# Designing a nanobody against a YdgH/BhsA/McbA-like domain-containing protein

Sequence used for the target, a YdgH/BhsA/McbA-like domain-containing protein: MQQFAKGSVPAGYSEIGHVSVSGQATLNDVEKALEAKAAELGGDAIVITAAGGDNKMHGNAIVYKADA

Starting nanobody, numbered sequentially rather than by an antibody scheme: EVQLVESGGGLVQPGGSLTLSCAASGFTSDYYDDAWYRQAPGKKRELVAGITLFGNTNYMDSVKGRFTISRDNAKNSVYLQMNSLRAEDTAVYYCARYEFDRYSPYVYEHWGQGTLVTVSS

Predicted complex (target, then binder):
């Protein structure tokens, strides 16, 4: 799964959805869960749009697919 | 209080190399994306390279294989290694940080002052 920094999506990708996760133990678990949800949508890349928390971590991402 | 300061720009011949540094200070969050942008005279600012909070990197096509973005969290610094420089790389280079708020989907955008890179034969 490709990750792009915020504002860095190159030409040739189209937004196909948004995914969210919550209640994760670690930030690494947030990364894995977001990528798994993005893959379920058929995504090729994500941009993280939110990440945070204390004991329970959360994250949001925009999912992109490479144009043909 | 928060600050990004670029350094390492200068005059270099085609084919040469430079390392740009971005020193971050005053930040209390560990959750941010970092990026290098550049702007040549008369052109729009464009993304050069990005590094996500998870350490994943991306590059604009024209710099792939020549430039490398990296981050050293212990030194609070972000770097851009530029190799095989070309005249078209001449620009002011800016460091940017996208800081995620701990509890909301709000993102704070921070910019440095820029450092000039001139590639001239």
């Amino acid at each position: 799964m490709q990750q792009f920094a915020k504002g860095s999506v190159p030409a040739g990708y189209s937004e196909i959805g948004h995914v969210s996760v919550s209640g994760q133990a670690t930030l690494n678990d947030v990364e894995k869960a977001l990528e798994a949800k993005a893959a379920e949508l058929g995504g090729d890349a994500i941009v993280i749009t939110a990440a945070g928390g204390d004991n329970k971590m959360h994250g949001n991402a925009i999912v992109y697919k490479a144009d043909a | 209080e928060v600050q990004l300061v670029e350094s390492g720009g200068g005059l270099v011949q085609p084919g040469g190399s430079l390392t740009l540094s971005c020193a971050a200070s005053g930040f209390t969050s560990d959750y941010y994306d970092d990026a290098w942008y550049r702007q040549a005279p008369g052109k729009k600012r464009e993304l050069v390279a990005g590094i996500t909070l998870f350490g994943n990197t991306n590059y604009m096509d024209s710099v792939k294989g020549r430039f490398t973005i990296s981050r050293d969290n212990a030194k609070n610094s972000v770097y851009l290694q530029m190799n095989s420089l070309r005249a078209e790389d001449t620009a002011v280079y800016y460091c940017a940080r996208y800081e995620f708020d701990r509890y909301s989907p709000y993102v704070y955008e921070h910019w440095g002052q820029g450092t000039l890179v001139t590639v001239s034969s």

All structures and binding effects described here were predicted by computation, not measured in experiments.

1. The first variant combined Phe54Lys in CDR2 with Phe100Leu in CDR3 and ranked far worse than the starting design. Phe54 had rested against target Gln3, Leu27, Glu31 and Ile48, while Phe100 had covered target Ile48, Thr49 and Ala50. The variant could not be placed reliably on the target. A charge and a smaller side chain probably suited this partly hydrophobic surface less well than the two rings.

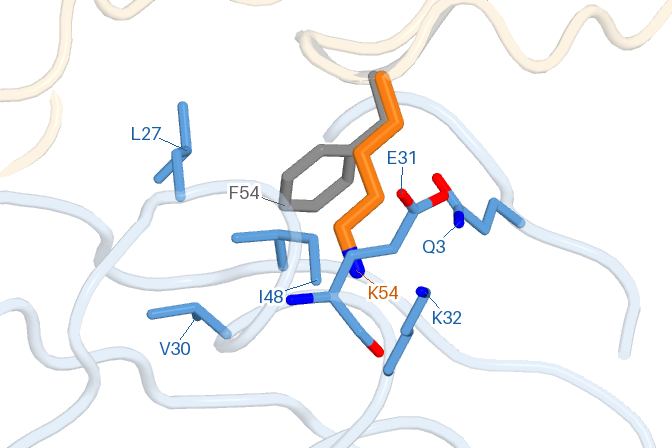
Phe54Lys near target Gln3, Leu27, Glu31 and Ile48, overlaid on the earlier pose, with the old side chain gray, the new one orange and target residues blue. Each close-up shows one of several predicted models, with close polar atoms joined by dashes; the description keeps to bonds found in a majority of the models.

2. Asp34Ile in CDR1 and Arg102Tyr in CDR3 were together predicted to diminish binding. Asp34 had only grazed target Ala5, but Arg102 had formed a salt bridge with target Asp54 and a backbone hydrogen bond with target Gly53. No dependable pose emerged. Tyrosine cannot supply that charge pairing, a plausible cost, although the swap at 34 may also have mattered.

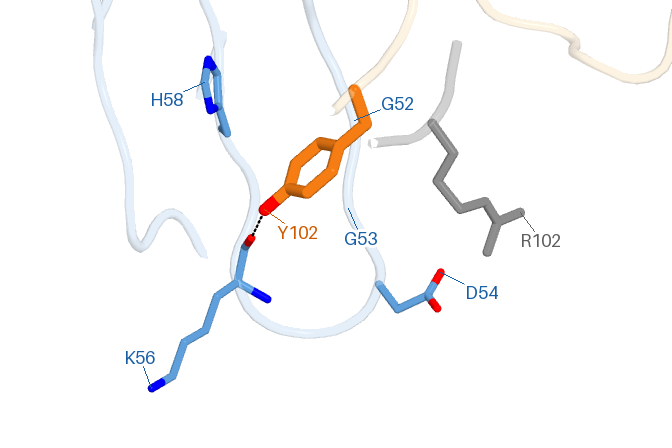
Arg102Tyr beside target Gly52, Gly53 and Asp54.

3. With Asp33Glu in CDR1 and Phe54Asn, the nanobody ranked far worse. Asp33 had touched target Ala5 and hydrogen-bonded to the backbone of target Lys6, and the new contacts were too uncertain to assign. Glutamate keeps the charge but may have overreached that bond, while asparagine offers little nonpolar surface for target Leu27 and Ile48.

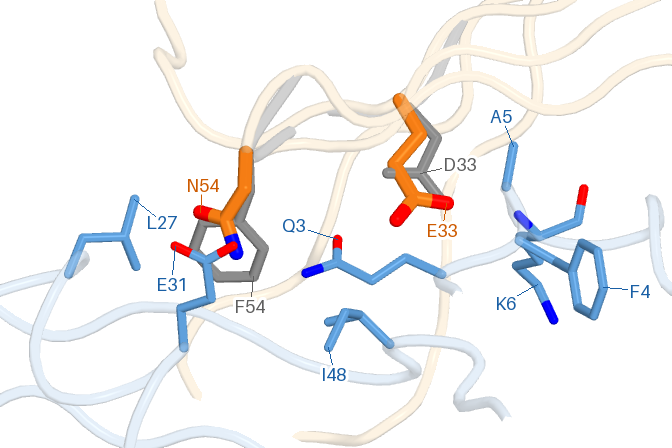
Phe54Asn and Asp33Glu overlaid on the earlier pose, with target Ala5, Lys6, Leu27 and Ile48.

4. Pairing Phe54Ser with Tyr103His in CDR3 was predicted to diminish binding sharply. Tyr103 had lain against target Asp54 and hydrogen-bonded to it. The variant found no convincing orientation. Serine probably left the hydrophobic patch beneath Phe54 uncovered, and the shorter histidine may have fallen short of the target's aspartate.

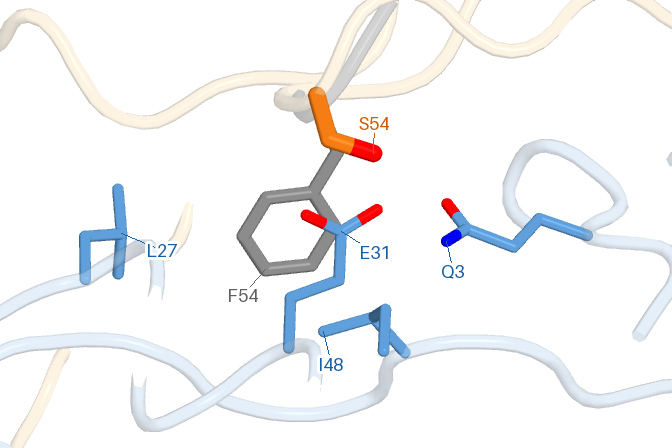
Phe54Ser overlaid on the earlier pose, with target Gln3, Leu27, Glu31 and Ile48.

5. The swaps Phe54Tyr and Phe100Tyr ranked far worse. Both original rings had contacted target Ile48, and adding just a hydroxyl to each left the complex without a reliable pose. A buried hydroxyl needs room and a hydrogen-bond partner, and at least one of these sites may have failed to provide them.

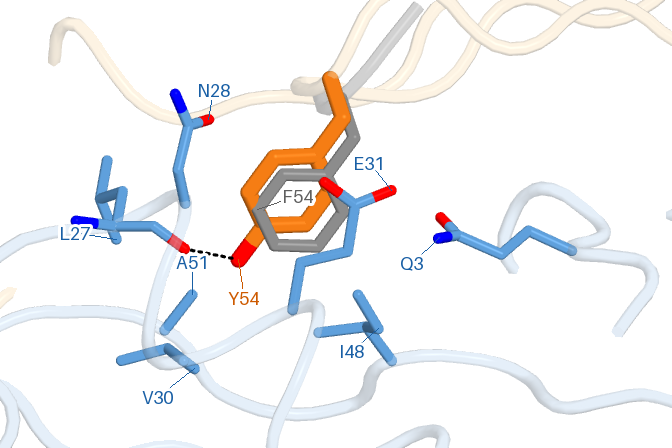
Phe54Tyr among target Gln3, Leu27, Val30, Glu31 and Ile48.

6. A variant carrying Thr52Lys in CDR2 and Asp101Glu in CDR3 ranked far worse, so the starting nanobody remained the best design so far. Thr52 had nestled against target Gln3 and Phe4, hydrogen-bonding to the glutamine, whereas Asp101 had scarcely reached target Ala51. The new contacts could not be established, but a long, charged lysine plausibly crowded the space that threonine had filled.

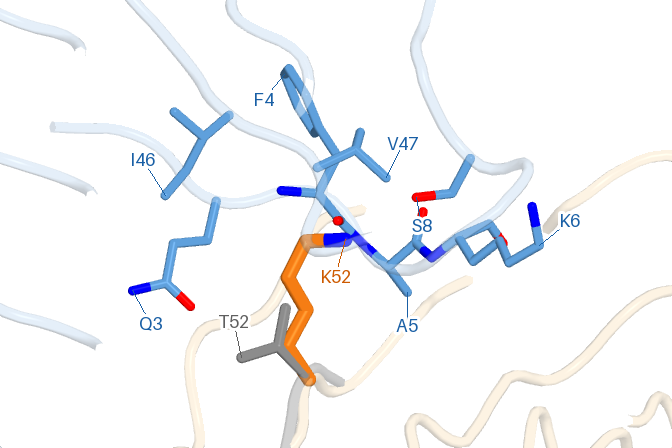
Thr52Lys overlaid on the earlier pose, near target Gln3, Phe4 and Ala5.

7. Asn56Arg in CDR2 and Val107Thr in CDR3 were predicted to boost binding, and both were carried forward. Asn56 had hydrogen-bonded to target Gln3. Arginine still lay against that residue, but bonded to the backbone of target Met1 and formed salt bridges with Glu31 and Glu35 on the target's helix. Threonine, similar in shape to valine, turned a packing contact with target Lys6 into a hydrogen bond. Either polar match could have supplied the gain, which came despite binder Arg102 losing its packing against target Gly53.

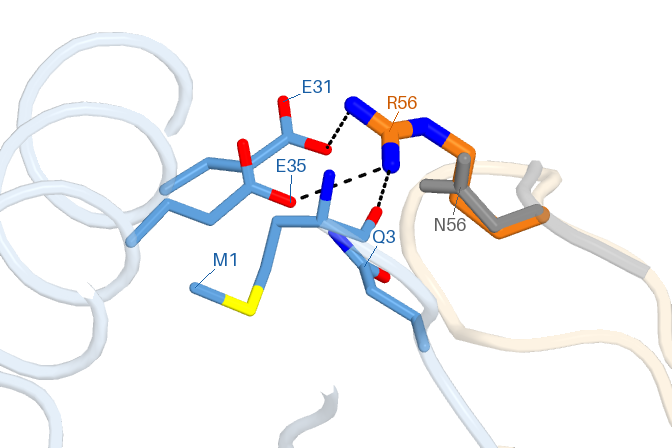
Asn56Arg with target Met1, Gln3, Glu31 and Glu35.

8. The reversal Arg56Asn, joined by Pro105Glu in CDR3, left the ranking essentially unchanged and was not adopted. Position 56 gave up its salt bridges and recovered the bond to target Gln3. Where proline had only brushed the target, Glu105 met target Ala50 and hydrogen-bonded to target Asn60. These contacts may have offset the loss, or the salt bridges may have been worth less than they appeared.

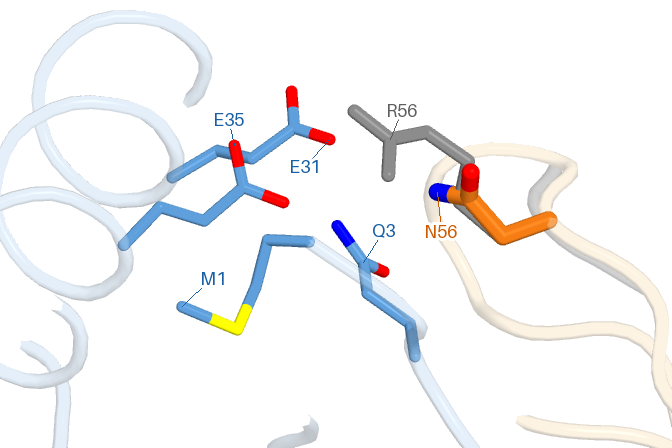
Arg56Asn with target Met1, Gln3, Glu31 and Glu35.

9. Tyr31Ala in CDR1 plus Arg102Tyr ranked worse than the best design so far. Tyr31 had spanned target Leu27, Ala51, Gly52 and Met57, whereas alanine held no lasting contact. Tyr102 kept the backbone bond to target Gly53 but replaced the salt bridge to target Asp54 with a hydrogen bond. Binder Leu53, Thr57 and Asn58 also lost contacts, suggesting that the disturbance spread to CDR2.

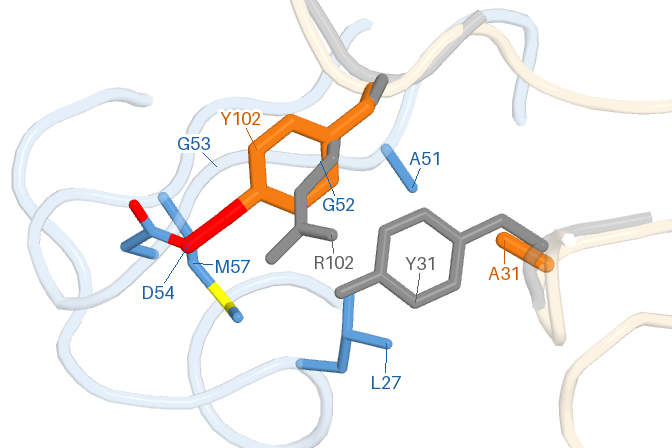
Arg102Tyr and Tyr31Ala with target Leu27, Gly53, Asp54 and Met57.

10. Binding was predicted to diminish greatly with Phe54Tyr and Asn58Glu, both in CDR2. Asn58 had contacted target Phe4 and hydrogen-bonded to target Ser8 and the backbone of target Ala5. No trustworthy pose remained. Glutamate lacks asparagine's side-chain hydrogen-bond donor, which may have mattered, though tyrosine at 54 had also accompanied the large drop in variant 5.

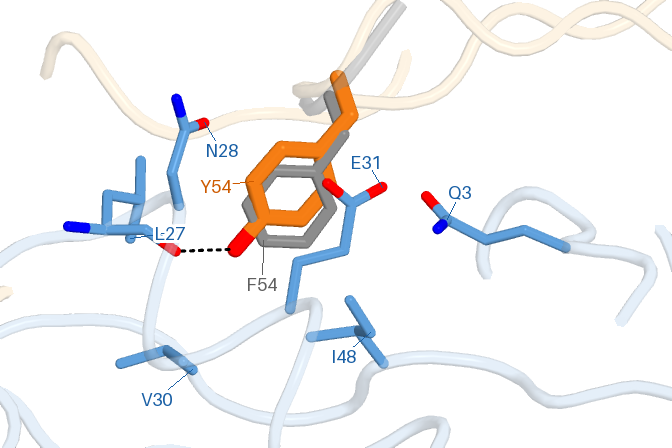
Phe54Tyr near target Gln3, Leu27, Asn28, Glu31 and Ile48.

11. Phe54Ile together with Asn58Phe ranked worse. Isoleucine preserved the contacts with target Leu27, Glu31 and Ile48, consistent with a site that prefers nonpolar groups. Phe58 lay along target Gln3, Phe4 and Ala5 but could not make asparagine's hydrogen bonds. Binder Thr52 also lost its bond to target Gln3, and binder Tyr31 parted from target Leu27 and Met57. The new packing apparently did not repay these losses.

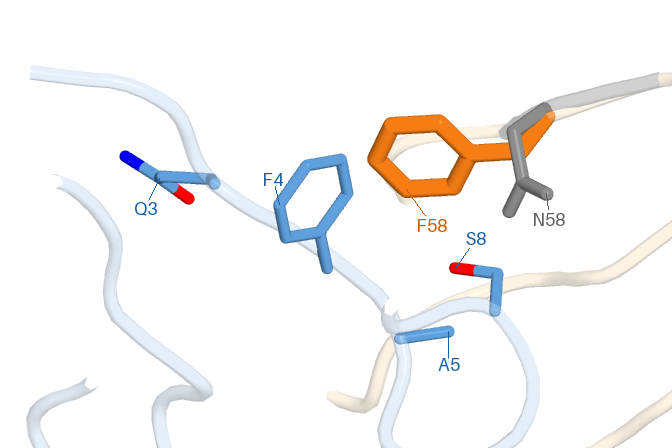
Asn58Phe with target Gln3, Phe4, Ala5 and Ser8, the old binder overlaid on the new pose.

12. The CDR2 swaps Thr52Gln and Thr57Ser were predicted to diminish binding. Gln52 still hydrogen-bonded to target Gln3, but traded contact with target Phe4 for Ala5. Thr57 had bonded through its backbone to target Gln2, while serine made no persistent contact. The branched threonines may have helped hold the loop against the target's N-terminal segment.

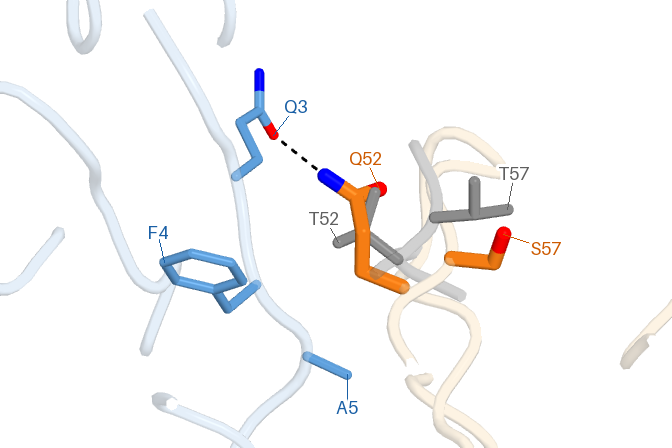
Thr52Gln and Thr57Ser beside target Gln3, Phe4 and Ala5.

13. Tyr31Leu with Pro105Asp ranked better and became the best design so far. Of the tyrosine's contacts, leucine kept only target Leu27, a natural hydrophobic partner. Asp105 settled against target Ala50, which proline had hardly reached, and binder Arg102 gained packing against target Gly52 and Gly53. The smaller residue at 31 may have made room for that approach, but neither swap was tested alone.

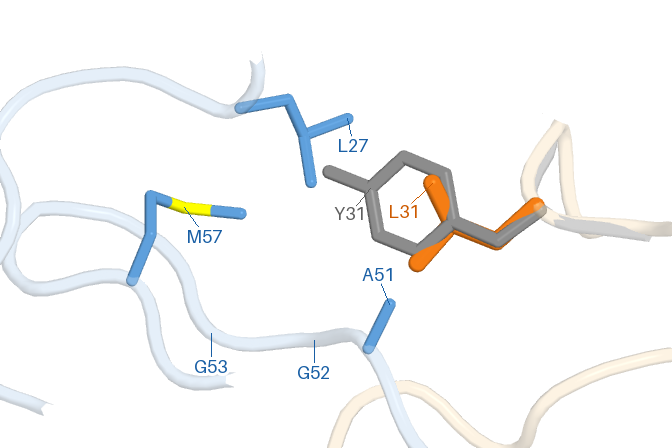
Tyr31Leu with target Leu27, Ala51, Gly52, Gly53 and Met57.

14. Introducing Arg102Leu and Ser104Gly into CDR3 was predicted to diminish binding. Leucine lost all of arginine's contacts with target Gly52, Gly53 and Asp54, including the salt bridge. Gly104, like serine before it, only skimmed the target. Binder Tyr103 gained a backbone bond to target His58, but several CDR2 contacts disappeared. The lost charge pair was a likely cost, and glycine may also have loosened the loop.

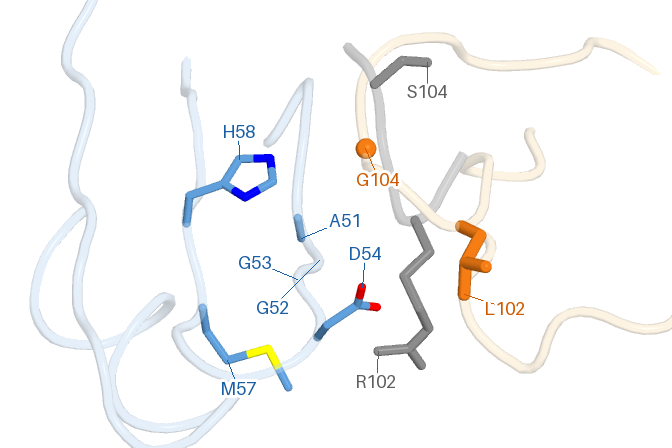
Arg102Leu and Ser104Gly near target Gly52, Gly53, Asp54 and His58.

15. The combination of Asp33Trp and Asn58Leu ranked far worse. Tryptophan spread over target Gln3, Phe4 and Ala5 and bonded to Gln3, but gave up aspartate's bond to the backbone of target Lys6. Leu58 touched only target Gln3, forfeiting the bonds to target Ala5 and Ser8, and binder Thr52 lost its hold on Gln3. Added bulk seemed a poor substitute for the original hydrogen bonds along this loop.

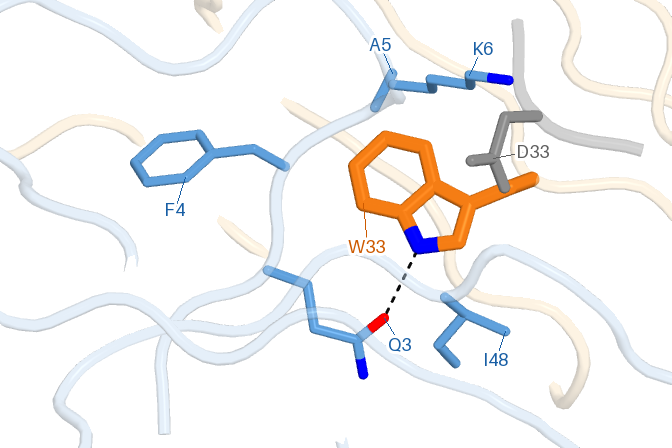
Asp33Trp with target Gln3, Phe4, Ala5 and Lys6.

16. Leu31Trp, accompanied by Gly50Ile in CDR2, was predicted to diminish binding severely. Tryptophan reached target Ala51, Gly52 and Met57 but left target Leu27. Ile50 pressed against target Phe4 and Ala5, where glycine had made only a glancing contact with the alanine. Binder Asp33 and Asn58 lost their bonds to the backbone of target Lys6 and Ala5, respectively, suggesting that the extra volume displaced this segment.

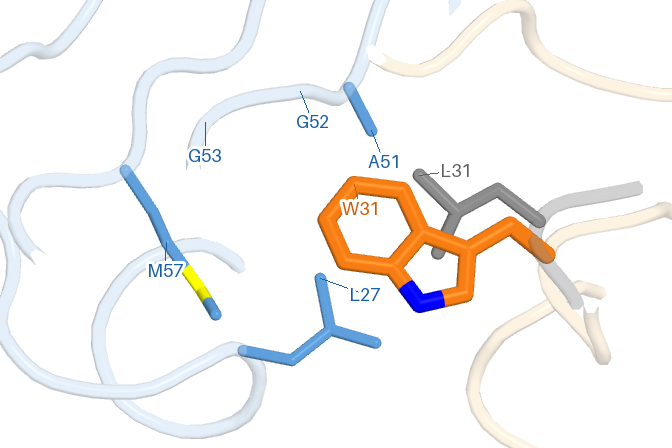
Leu31Trp with target Leu27, Ala51, Gly52 and Met57.

17. The variant with Thr52Arg and Asn58Ser ranked far worse. Thr52 and Asn58 had together held target Gln3, Phe4, Ala5 and Ser8, and their replacements gave no credible pose. Arginine may have been too long, as lysine and glutamine perhaps were at 52, and serine too short to reproduce asparagine's bonds.

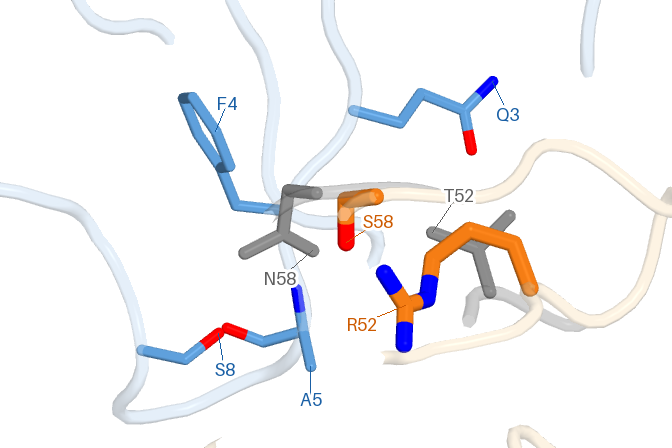
Thr52Arg and Asn58Ser with target Gln3, Phe4, Ala5 and Ser8.

18. Tyr98Val and Tyr106Ser, both in CDR3, were predicted to boost binding and were kept. Valine contacted target Lys6, as tyrosine had, and position 106 had no stable target contact before or after. The contacts did not explain the improvement.

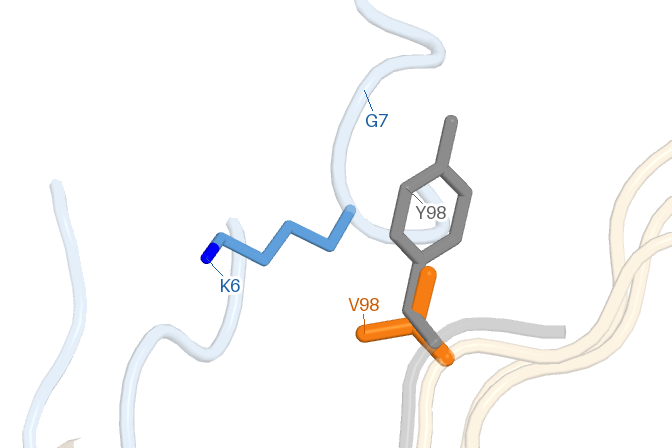
Tyr98Val beside target Lys6 and Gly7.

Variant 18 was the best design overall, carrying Tyr31Leu, Asn56Arg, Tyr98Val, Pro105Asp, Tyr106Ser and Val107Thr. It ranked far better than the starting nanobody, and its interface was predicted with moderate confidence.

Final sequence: EVQLVESGGGLVQPGGSLTLSCAASGFTSDLYDDAWYRQAPGKKRELVAGITLFGRTNYMDSVKGRFTISRDNAKNSVYLQMNSLRAEDTAVYYCARVEFDRYSDSTYEHWGQGTLVTVSS

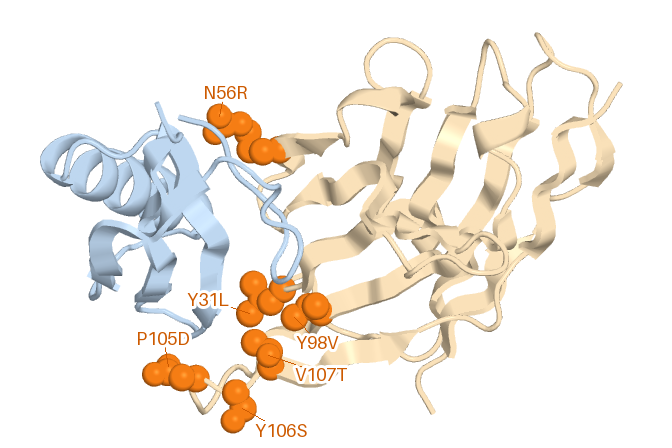
The whole final complex, with the target pale blue, the binder pale orange and side chains that differ from the start as orange spheres.

Because the swaps came in pairs, preferences at single positions remained inferences. Along the target's N-terminal loop, the predictions favored compact hydrogen-bonding side chains on the binder: Asp33, Thr52, Asn58 and Thr107, with Gly50 leaving room and Thr57 contributing a backbone bond. Over the target surface formed by Leu27 and Ile48 to Ala50, they favored nonpolar ones: binder Leu31, Leu53, Phe54 and Phe100. Every variant that replaced Phe54 ranked lower, and only the one with isoleucine retained a dependable pose.

Opposite the target's acidic residues, the predictions favored arginine. Binder Arg102 paired with target Asp54, and binder Arg56 with target Glu31 and Glu35, although the case for Arg56 was less firm. The best-ranked design also placed Asp105 against target Ala50 and had smaller residues at 98 and 106. The predictions argued against polar groups at binder position 54, long side chains at 52, added bulk at 33 or 50, replacing Asn58 or Arg102, and any residue at 31 that abandoned target Leu27.